A tyrosine, able both to pack with its ring and to hydrogen-bond through its hydroxyl, sits on a strand of the target, an HTH LytTR-type domain-containing protein from Emticicia. The sequence used may represent just one domain of that protein.

Target: MKTLYLTRRQQIEVNDIMYLQSESNYTLIHTINQAKTVASQTLHIIHSSINYDNFVRISRSYILNIEHISAYSLENNKLTLKLSNGEKFTASRRRVKNCLDQIEIAQKRNSLDS

The starting design was an 81-residue minibinder that could not be placed reliably on the target.

Starting design: SREERLLREFIRFWRENPDDISVTIEDGETSEEQARRFAESAEENPLLKRFMREHGLSREEFARLMLLFFRYLEERIARRQ

In silico complex, binder last:
Amino acid sequence: MKTLYLTRRQQIEVNDIMYLQSESNYTLIHTINQAKTVASQTLHIIHSSINYDNFVRISRSYILNIEHISAYSLENNKLTLKLSNGEKFTASRRRVKNCLDQIEIAQKRNSLDS
Amino acid sequence: SREERLLREFIRFWRENPDDISVTIEDGETSEEQARRFAESAEENPLLKRFMREHGLSREEFARLMLLFFRYLEERIARRQ
Repeated sequence: MKTLYLTRRQQIEVNDIMYLQSESNYTLIHTINQAKTVASQTLHIIHSSINYDNFVRISRSYILNIEHISAYSLENNKLTLKLSNGEKFTASRRRVKNCLDQIEIAQKRNSLDS
Repeated sequence: SREERLLREFIRFWRENPDDISVTIEDGETSEEQARRFAESAEENPLLKRFMREHGLSREEFARLMLLFFRYLEERIARRQ
């Protein structure tokens, strides 16, 4: 079980995190219970604190938990992704190859660990 | 104004204490509801009680400050929704 220790009084199970969103100088942590926690730390710091390779950065503003990606498609070099809650995202063009590589690696690892 | 200064001081305080002060916004709640819940939970947080003491804030004054704080967050973070 992997845990993000956000404060001394609050911890978040990593698999409860759907995605991270950068907003100005704040990071929104979106969880499966439809709450968002506002962290006063940057996206980079929060992502580094997770120390978990099942997250993939798809753009400047978004890092998705691959565990929750329910579908993705590549058409005309445009990568679109859908999370299990129905939300949809588009990866930046320069990140498309790395995103696909990271998703394939994580999905292979997860199937072997079952 | 005094309220604007206190808001800036609290935002600085929040940023300086990332390990002790967490903010959670639930979908469907108003800023007033979120501020009230946060202010009530602050009675159990020694760091927030210290802020109140250092600035001479009553419970009512702190509750109003929290309303201003959650409105600030909503304006800057949730606007694009």

A script chose the mutations, and each candidate was built from and compared with the current lead, the best design up to that point. All structures and outcomes were computed, so experiments might show something different.

## Candidate 1: positions 15 and 25

The p.Arg15Gln + p.Ile25Trp variant was predicted to bind about as strongly as the starting design. It removed a charge from the binder's first helix and enlarged a side chain on its strand. Neither design had a dependable pose from which to read contacts.

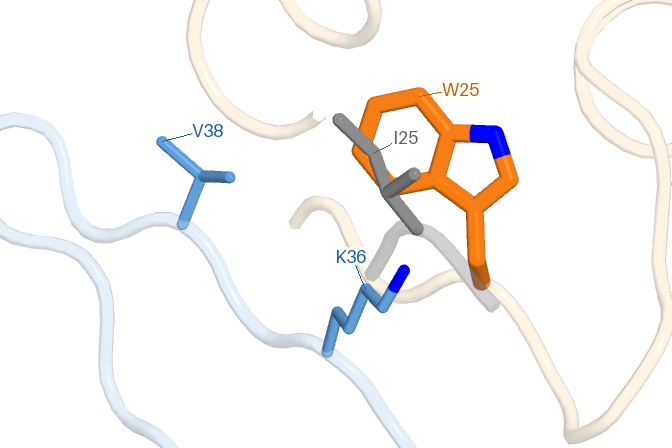
The p.Ile25Trp site, with the old side chain gray, the new one orange, and target Lys36 and Val38 blue. Throughout, dashed lines are the polar contacts of just the one model drawn; the text goes by what most predictions agree on, which may be fewer bonds.

## Candidate 2: position 44

Upon p.Glu44Gly, the modelled complex formed about as readily. Glycine stripped an acidic side chain from the second helix, and the binder's placement remained uncertain.

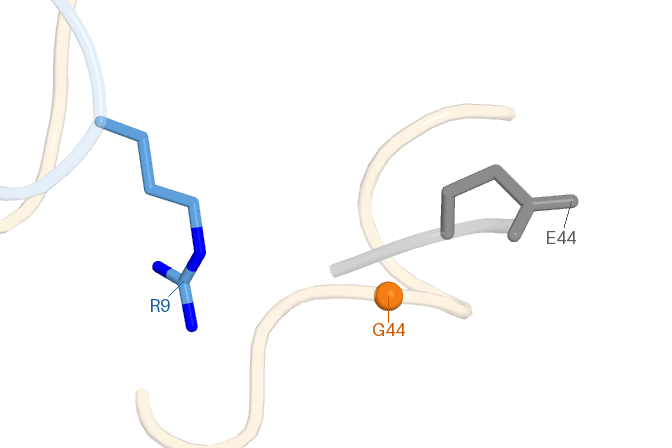
The p.Glu44Gly site with target Arg9.

## Candidate 3: position 72

For p.Tyr72Ile, the computed verdict was inconsequential. Trading an aromatic ring and its hydroxyl for a branched hydrocarbon in the fourth helix still produced no settled pose.

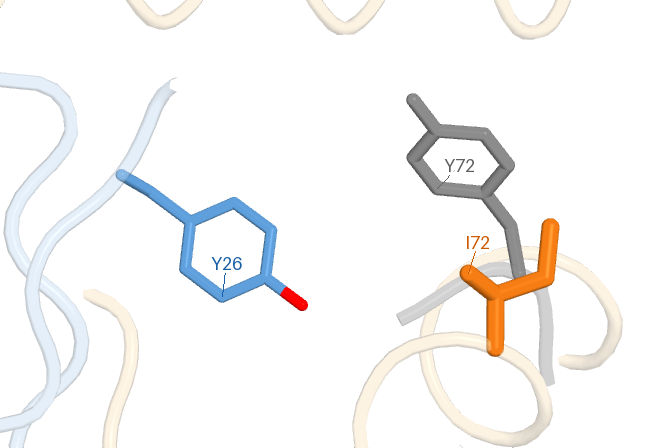
The p.Tyr72Ile site with target Tyr26.

## Candidate 4: positions 25 and 72

Compared with the current lead, p.Ile25Glu + p.Tyr72Trp produced looser predicted binding. The strand gained a charge in place of a hydrophobic group, and the fourth helix gained a larger ring. Either could have been responsible, and there were no reliable contacts to explain the decline.

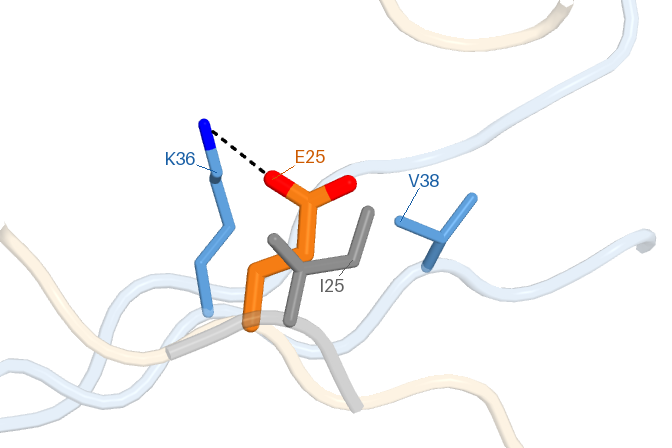
The p.Ile25Glu site with target Lys36 and Val38.

## Candidate 5: positions 24 and 80

With p.Thr24Ser + p.Arg80Lys, predicted binding stayed about level. Both mutations were conservative, keeping a hydroxyl on the strand and a positive charge near the binder's C-terminus. The pose remained unresolved.

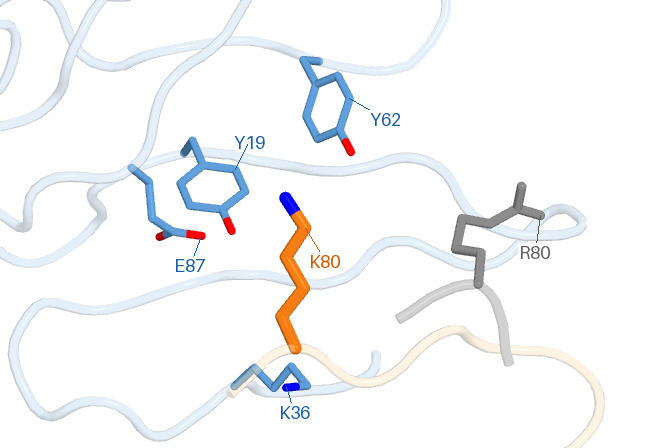
The p.Arg80Lys site, with the old binder laid onto the new pose, and target Tyr19, Lys36, Tyr62 and Glu87.

## Candidate 6: position 77

The p.Ile77Phe variant was expected to bind about as strongly as the current lead. This fourth-helix position stayed hydrophobic while becoming aromatic, and no convincing placement emerged.

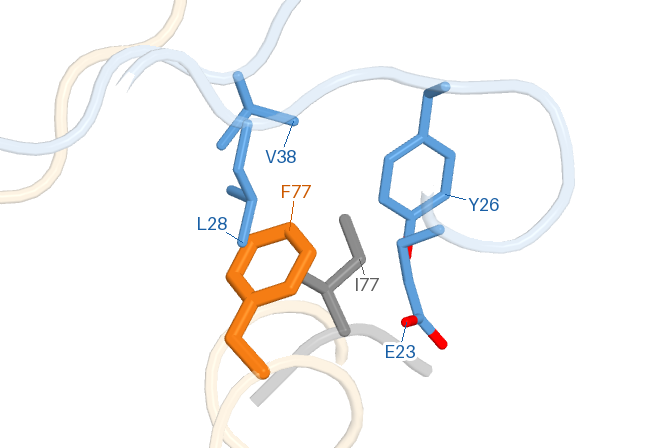
The p.Ile77Phe site with target Glu23, Tyr26, Leu28 and Val38.

## Candidate 7: position 80

Upon p.Arg80Trp, the complex was predicted to form about as readily. Where the arginine had no trustworthy contacts, the tryptophan made a backbone hydrogen bond to target Lys36. A new contact need not mean a better design, and the starting sequence remained the current lead.

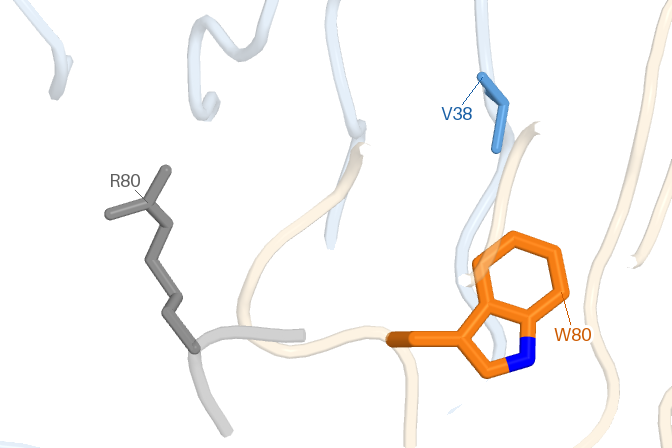
The p.Arg80Trp site, with the old binder laid onto the new pose, and target Val38.

## Candidate 8: positions 26 and 76

The computed verdict on p.Glu26Arg + p.Arg76Glu was beneficial, and this candidate became the current lead. The binder now had a defined pose. Its Glu76, in the fourth helix, rested against target Tyr26, while its Arg26, on the strand, only grazed target Gln34 and Ala35.

The two opposite charge reversals preserved net charge, so the distribution of charge may have mattered. Because they arrived together, neither could be given the credit.

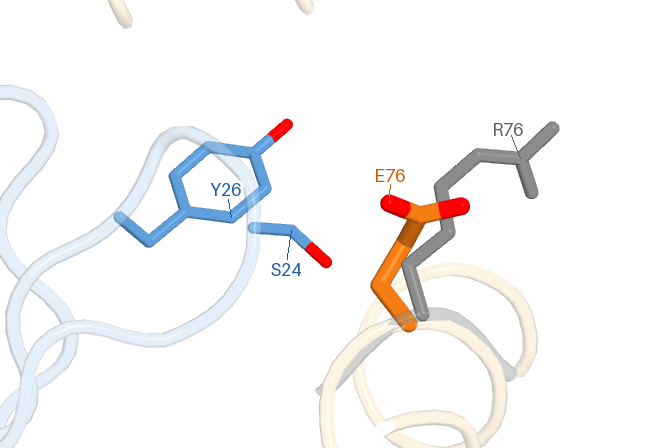
The p.Arg76Glu site with target Ser24 and Tyr26.

## Candidate 9: positions 18 and 23

Relative to the current lead, p.Pro18Asn + p.Val23Tyr gave far looser predicted binding. Binder Pro18, in a loop, had lightly brushed target Leu6, Thr7, Ser40 and Gln41, and binder Val23 had paired backbone to backbone with target Val38. Afterwards, no reliable pose remained.

Proline restrains a loop, and valine favors an extended strand. A floppier loop or a bulky ring disturbing the pairing could each have accounted for the loss.

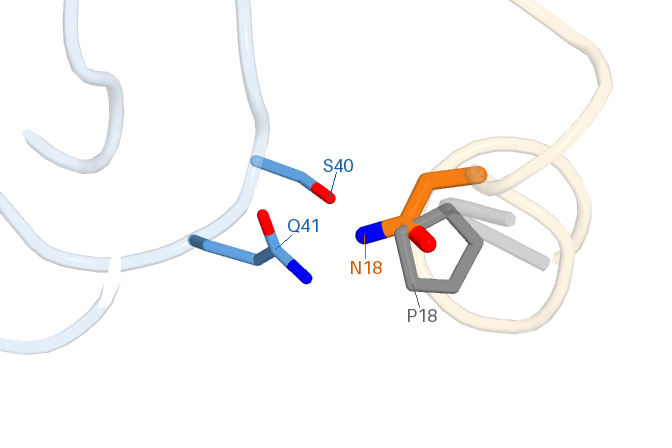
The p.Pro18Asn site, with the variant laid onto the earlier design's pose, and target Ser40 and Gln41.

## Candidate 10: positions 20 and 80

With p.Asp20Tyr + p.Arg80Lys, predicted binding fell steeply. Binder Asp20, in a loop, had formed a salt bridge with target Arg8, while binder Arg80 had met target Glu23 through packing and a backbone hydrogen bond. The variant could no longer be placed with confidence.

Tyrosine cannot supply aspartate's charge, which made the salt bridge the natural suspect. The lysine had been tolerated in candidate 5, but that background had no defined interface to lose.

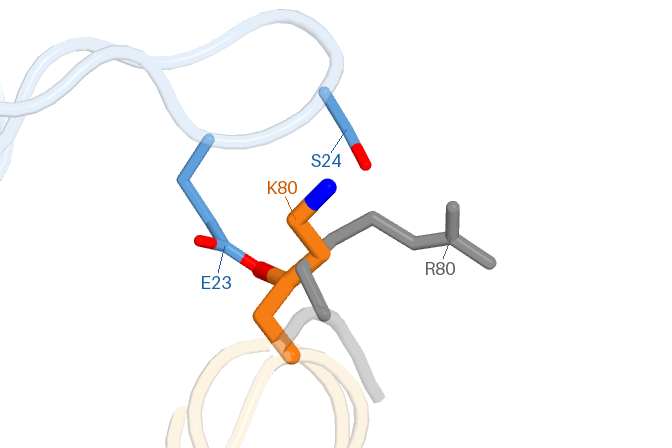
The p.Arg80Lys site with target Glu23 and Ser24.

## Candidate 11: position 15

The p.Arg15Leu variant was predicted to bind less strongly than the current lead. Arg15, in the binder's first helix, had lain against target Ser40, and with leucine the pose became uncertain. A long polar side chain probably suited this polar patch better. Glutamine had been accepted in candidate 1, though alongside another mutation and before a pose was established.

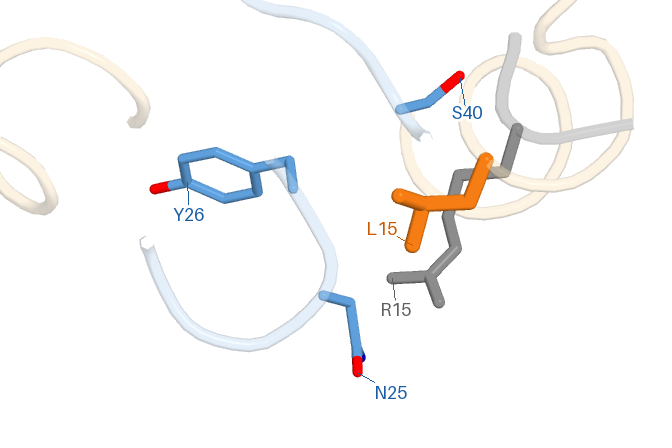
The p.Arg15Leu site with target Asn25, Tyr26 and Ser40.

## Candidate 12: position 47

Upon p.Leu47Val, the modelled complex formed more readily, and the mutation was carried forward. Neither side chain at this third-helix position had lasting contact with the target, and binder Arg80 lost its backbone hydrogen bond to target Glu23. The contacts did not explain the gain; altered packing within the binder was one possibility.

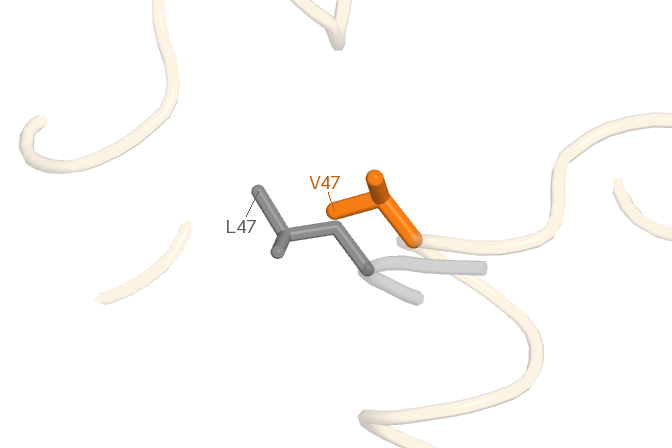
The p.Leu47Val site, with no target residue close enough to draw.

## Candidate 13: position 40

The prediction for p.Glu40Ala was essentially neutral. Neither glutamate nor alanine engaged the target steadily from this spot in the second helix, suggesting that the charge was dispensable.

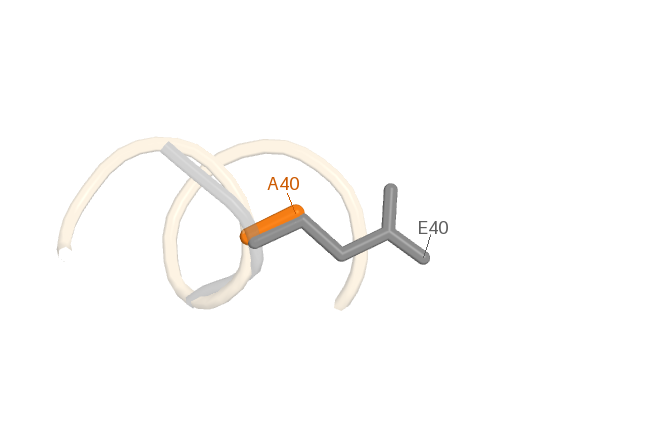
The p.Glu40Ala site, with no target residue in drawing range.

## Candidate 14: position 70

Against the current lead, p.Phe70Met produced looser modelled binding. This fourth-helix position had no persistent target contact before or after, yet the interface shifted. Binder Trp14 gained packing and a backbone hydrogen bond with target Ser40, and binder Pro18 gained a backbone hydrogen bond to target Gln41. Meanwhile, binder Arg15 and Tyr72 lost their hydrogen bonds to target Tyr26.

The phenylalanine ring may have braced the helices facing that tyrosine, with the lost bonds outweighing the new ones.

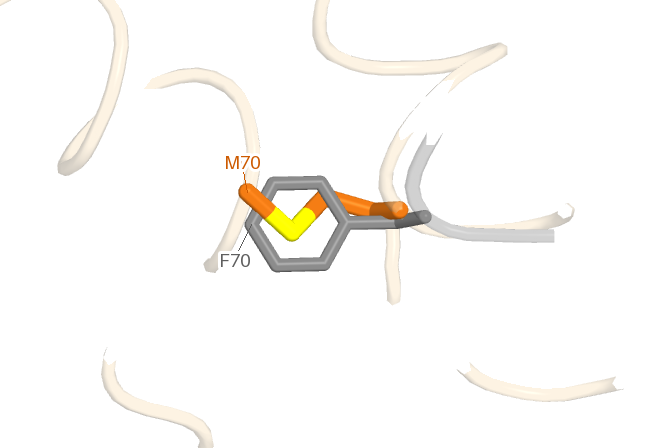
The p.Phe70Met site, with no target residue near enough to show.

## Candidate 15: position 14

With p.Trp14Phe, predicted binding went up, making this the current lead. The smaller ring in the first helix kept tryptophan's packing against target Tyr26 and Val38, and the residue added a backbone hydrogen bond to target Ser40. Binder Arg15 now leaned on target Asn25, and binder Pro18 gained packing and a backbone hydrogen bond with target Gln41.

Phenylalanine plausibly let the helix and loop settle closer. Similar backbone bonds had appeared in candidate 14, but here they came without sacrificing the bonds to target Tyr26.

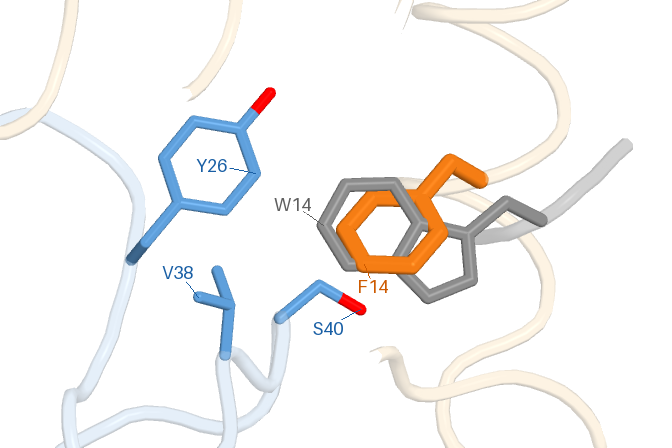
The p.Trp14Phe site with target Tyr26, Val38 and Ser40.

## Candidate 16: positions 35 and 61

The p.Ala35Gly + p.Glu61Asp variant was expected to bind about as strongly as the current lead. These positions, in the second and fourth helices, lacked steady target contacts in both designs. Binder Glu76 stopped packing against target Ser24 and Tyr26, at no evident cost.

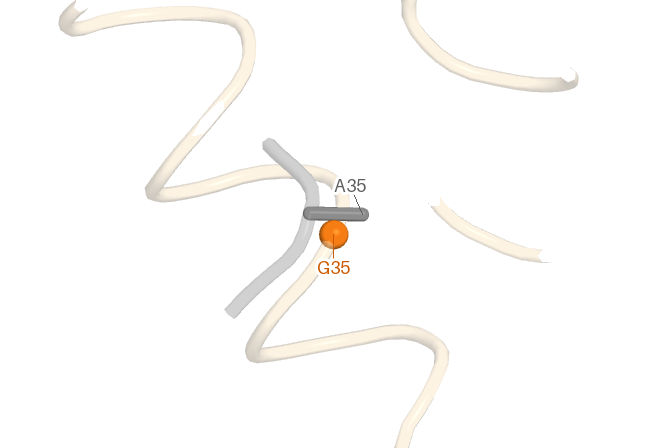
The p.Ala35Gly site, with no target residue close enough to draw.

## Candidate 17: position 76

Upon p.Glu76Arg, the modelled complex formed about as readily, so glutamate stayed. Binder Glu76 had hydrogen-bonded to target Ser24 and packed against both Ser24 and Tyr26. Arginine still packed and hydrogen-bonded at Ser24 but left Tyr26. Packing also disappeared between binder Arg15 and target Asn25, and between binder Arg80 and target Glu23.

This reversal of half of candidate 8 suggested that, in this background, a long polar side chain of either charge would serve.

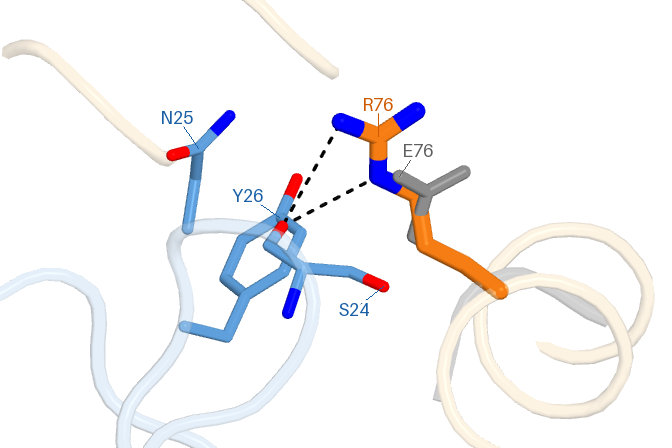
The p.Glu76Arg site with target Ser24, Asn25 and Tyr26.

## Candidate 18: position 11

For p.Ile11Val, the computed verdict was inconsequential. Both side chains only skimmed target Tyr26 from the first helix, so trimming a carbon probably removed little. Binder Glu76 again lost its packing against target Ser24 and Tyr26 without a clear penalty.

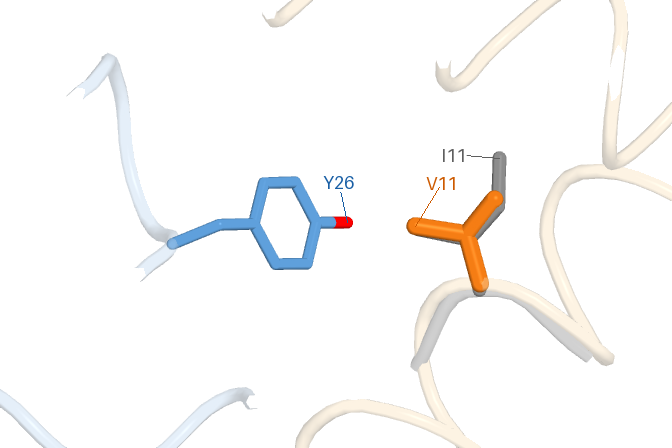
The p.Ile11Val site with target Tyr26.

## Candidate 19: position 13

Compared with the current lead, p.Phe13Leu gave roughly equivalent predicted binding and was not kept. Neither residue touched the target consistently from the first helix. Binder Val23, Glu76 and Arg80 lost packing against target Val38, Ser24 and Glu23, respectively, which the interface apparently tolerated.

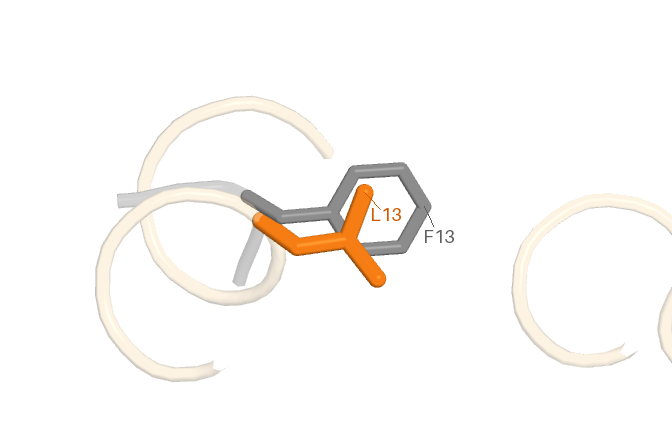
The p.Phe13Leu site, with no target residue in drawing range.

## The best design and what the target favored

Candidate 15 was the best overall, carrying p.Trp14Phe + p.Glu26Arg + p.Leu47Val + p.Arg76Glu. Its predicted binding was far better than that of the starting design, and its interface was modelled with confidence.

Final design: SREERLLREFIRFFRENPDDISVTIRDGETSEEQARRFAESAEENPVLKRFMREHGLSREEFARLMLLFFRYLEEEIARRQ

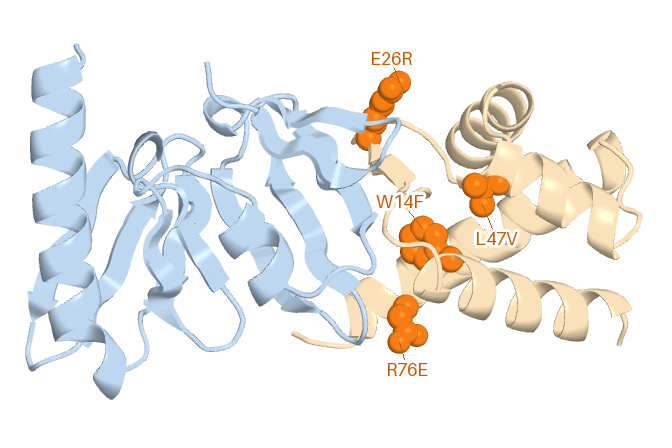
The whole final complex, with the target pale blue, the binder pale orange, and side chains that differ from the start as orange spheres.

The predictions favored a binder that paired with a target strand and surrounded target Tyr26. Binder Val23, Ile25 and Asp27 made backbone hydrogen bonds with target Val38, Lys36 and Gln34, respectively. Binder Phe14, Tyr72, Leu73 and Glu76 packed around the tyrosine, while Arg15 and Tyr72 hydrogen-bonded to it. Binder Ile77 added hydrophobic contact with target Leu28 and Lys36.

Polar contacts completed the site. Binder Asp19 paired with the backbone of target Arg8, and binder Ser22 and Thr24 hydrogen-bonded to target Gln10. Salt bridges joined binder Asp20 to target Arg8 and binder Arg80 to target Glu23.

On the binder, single mutations pointed to phenylalanine over tryptophan at 14 and arginine over leucine at 15, with either glutamate or arginine acceptable at 76. Away from the interface, valine was preferred at 47 and phenylalanine over methionine at 70. More tentatively, since the evidence came from paired mutations, the predictions favored a rigid proline at 18, an acid at 20 and a compact strand-forming residue at 23. They argued against crowding that strand, removing the charge facing target Arg8, or giving up the hydrogen bonds to target Tyr26.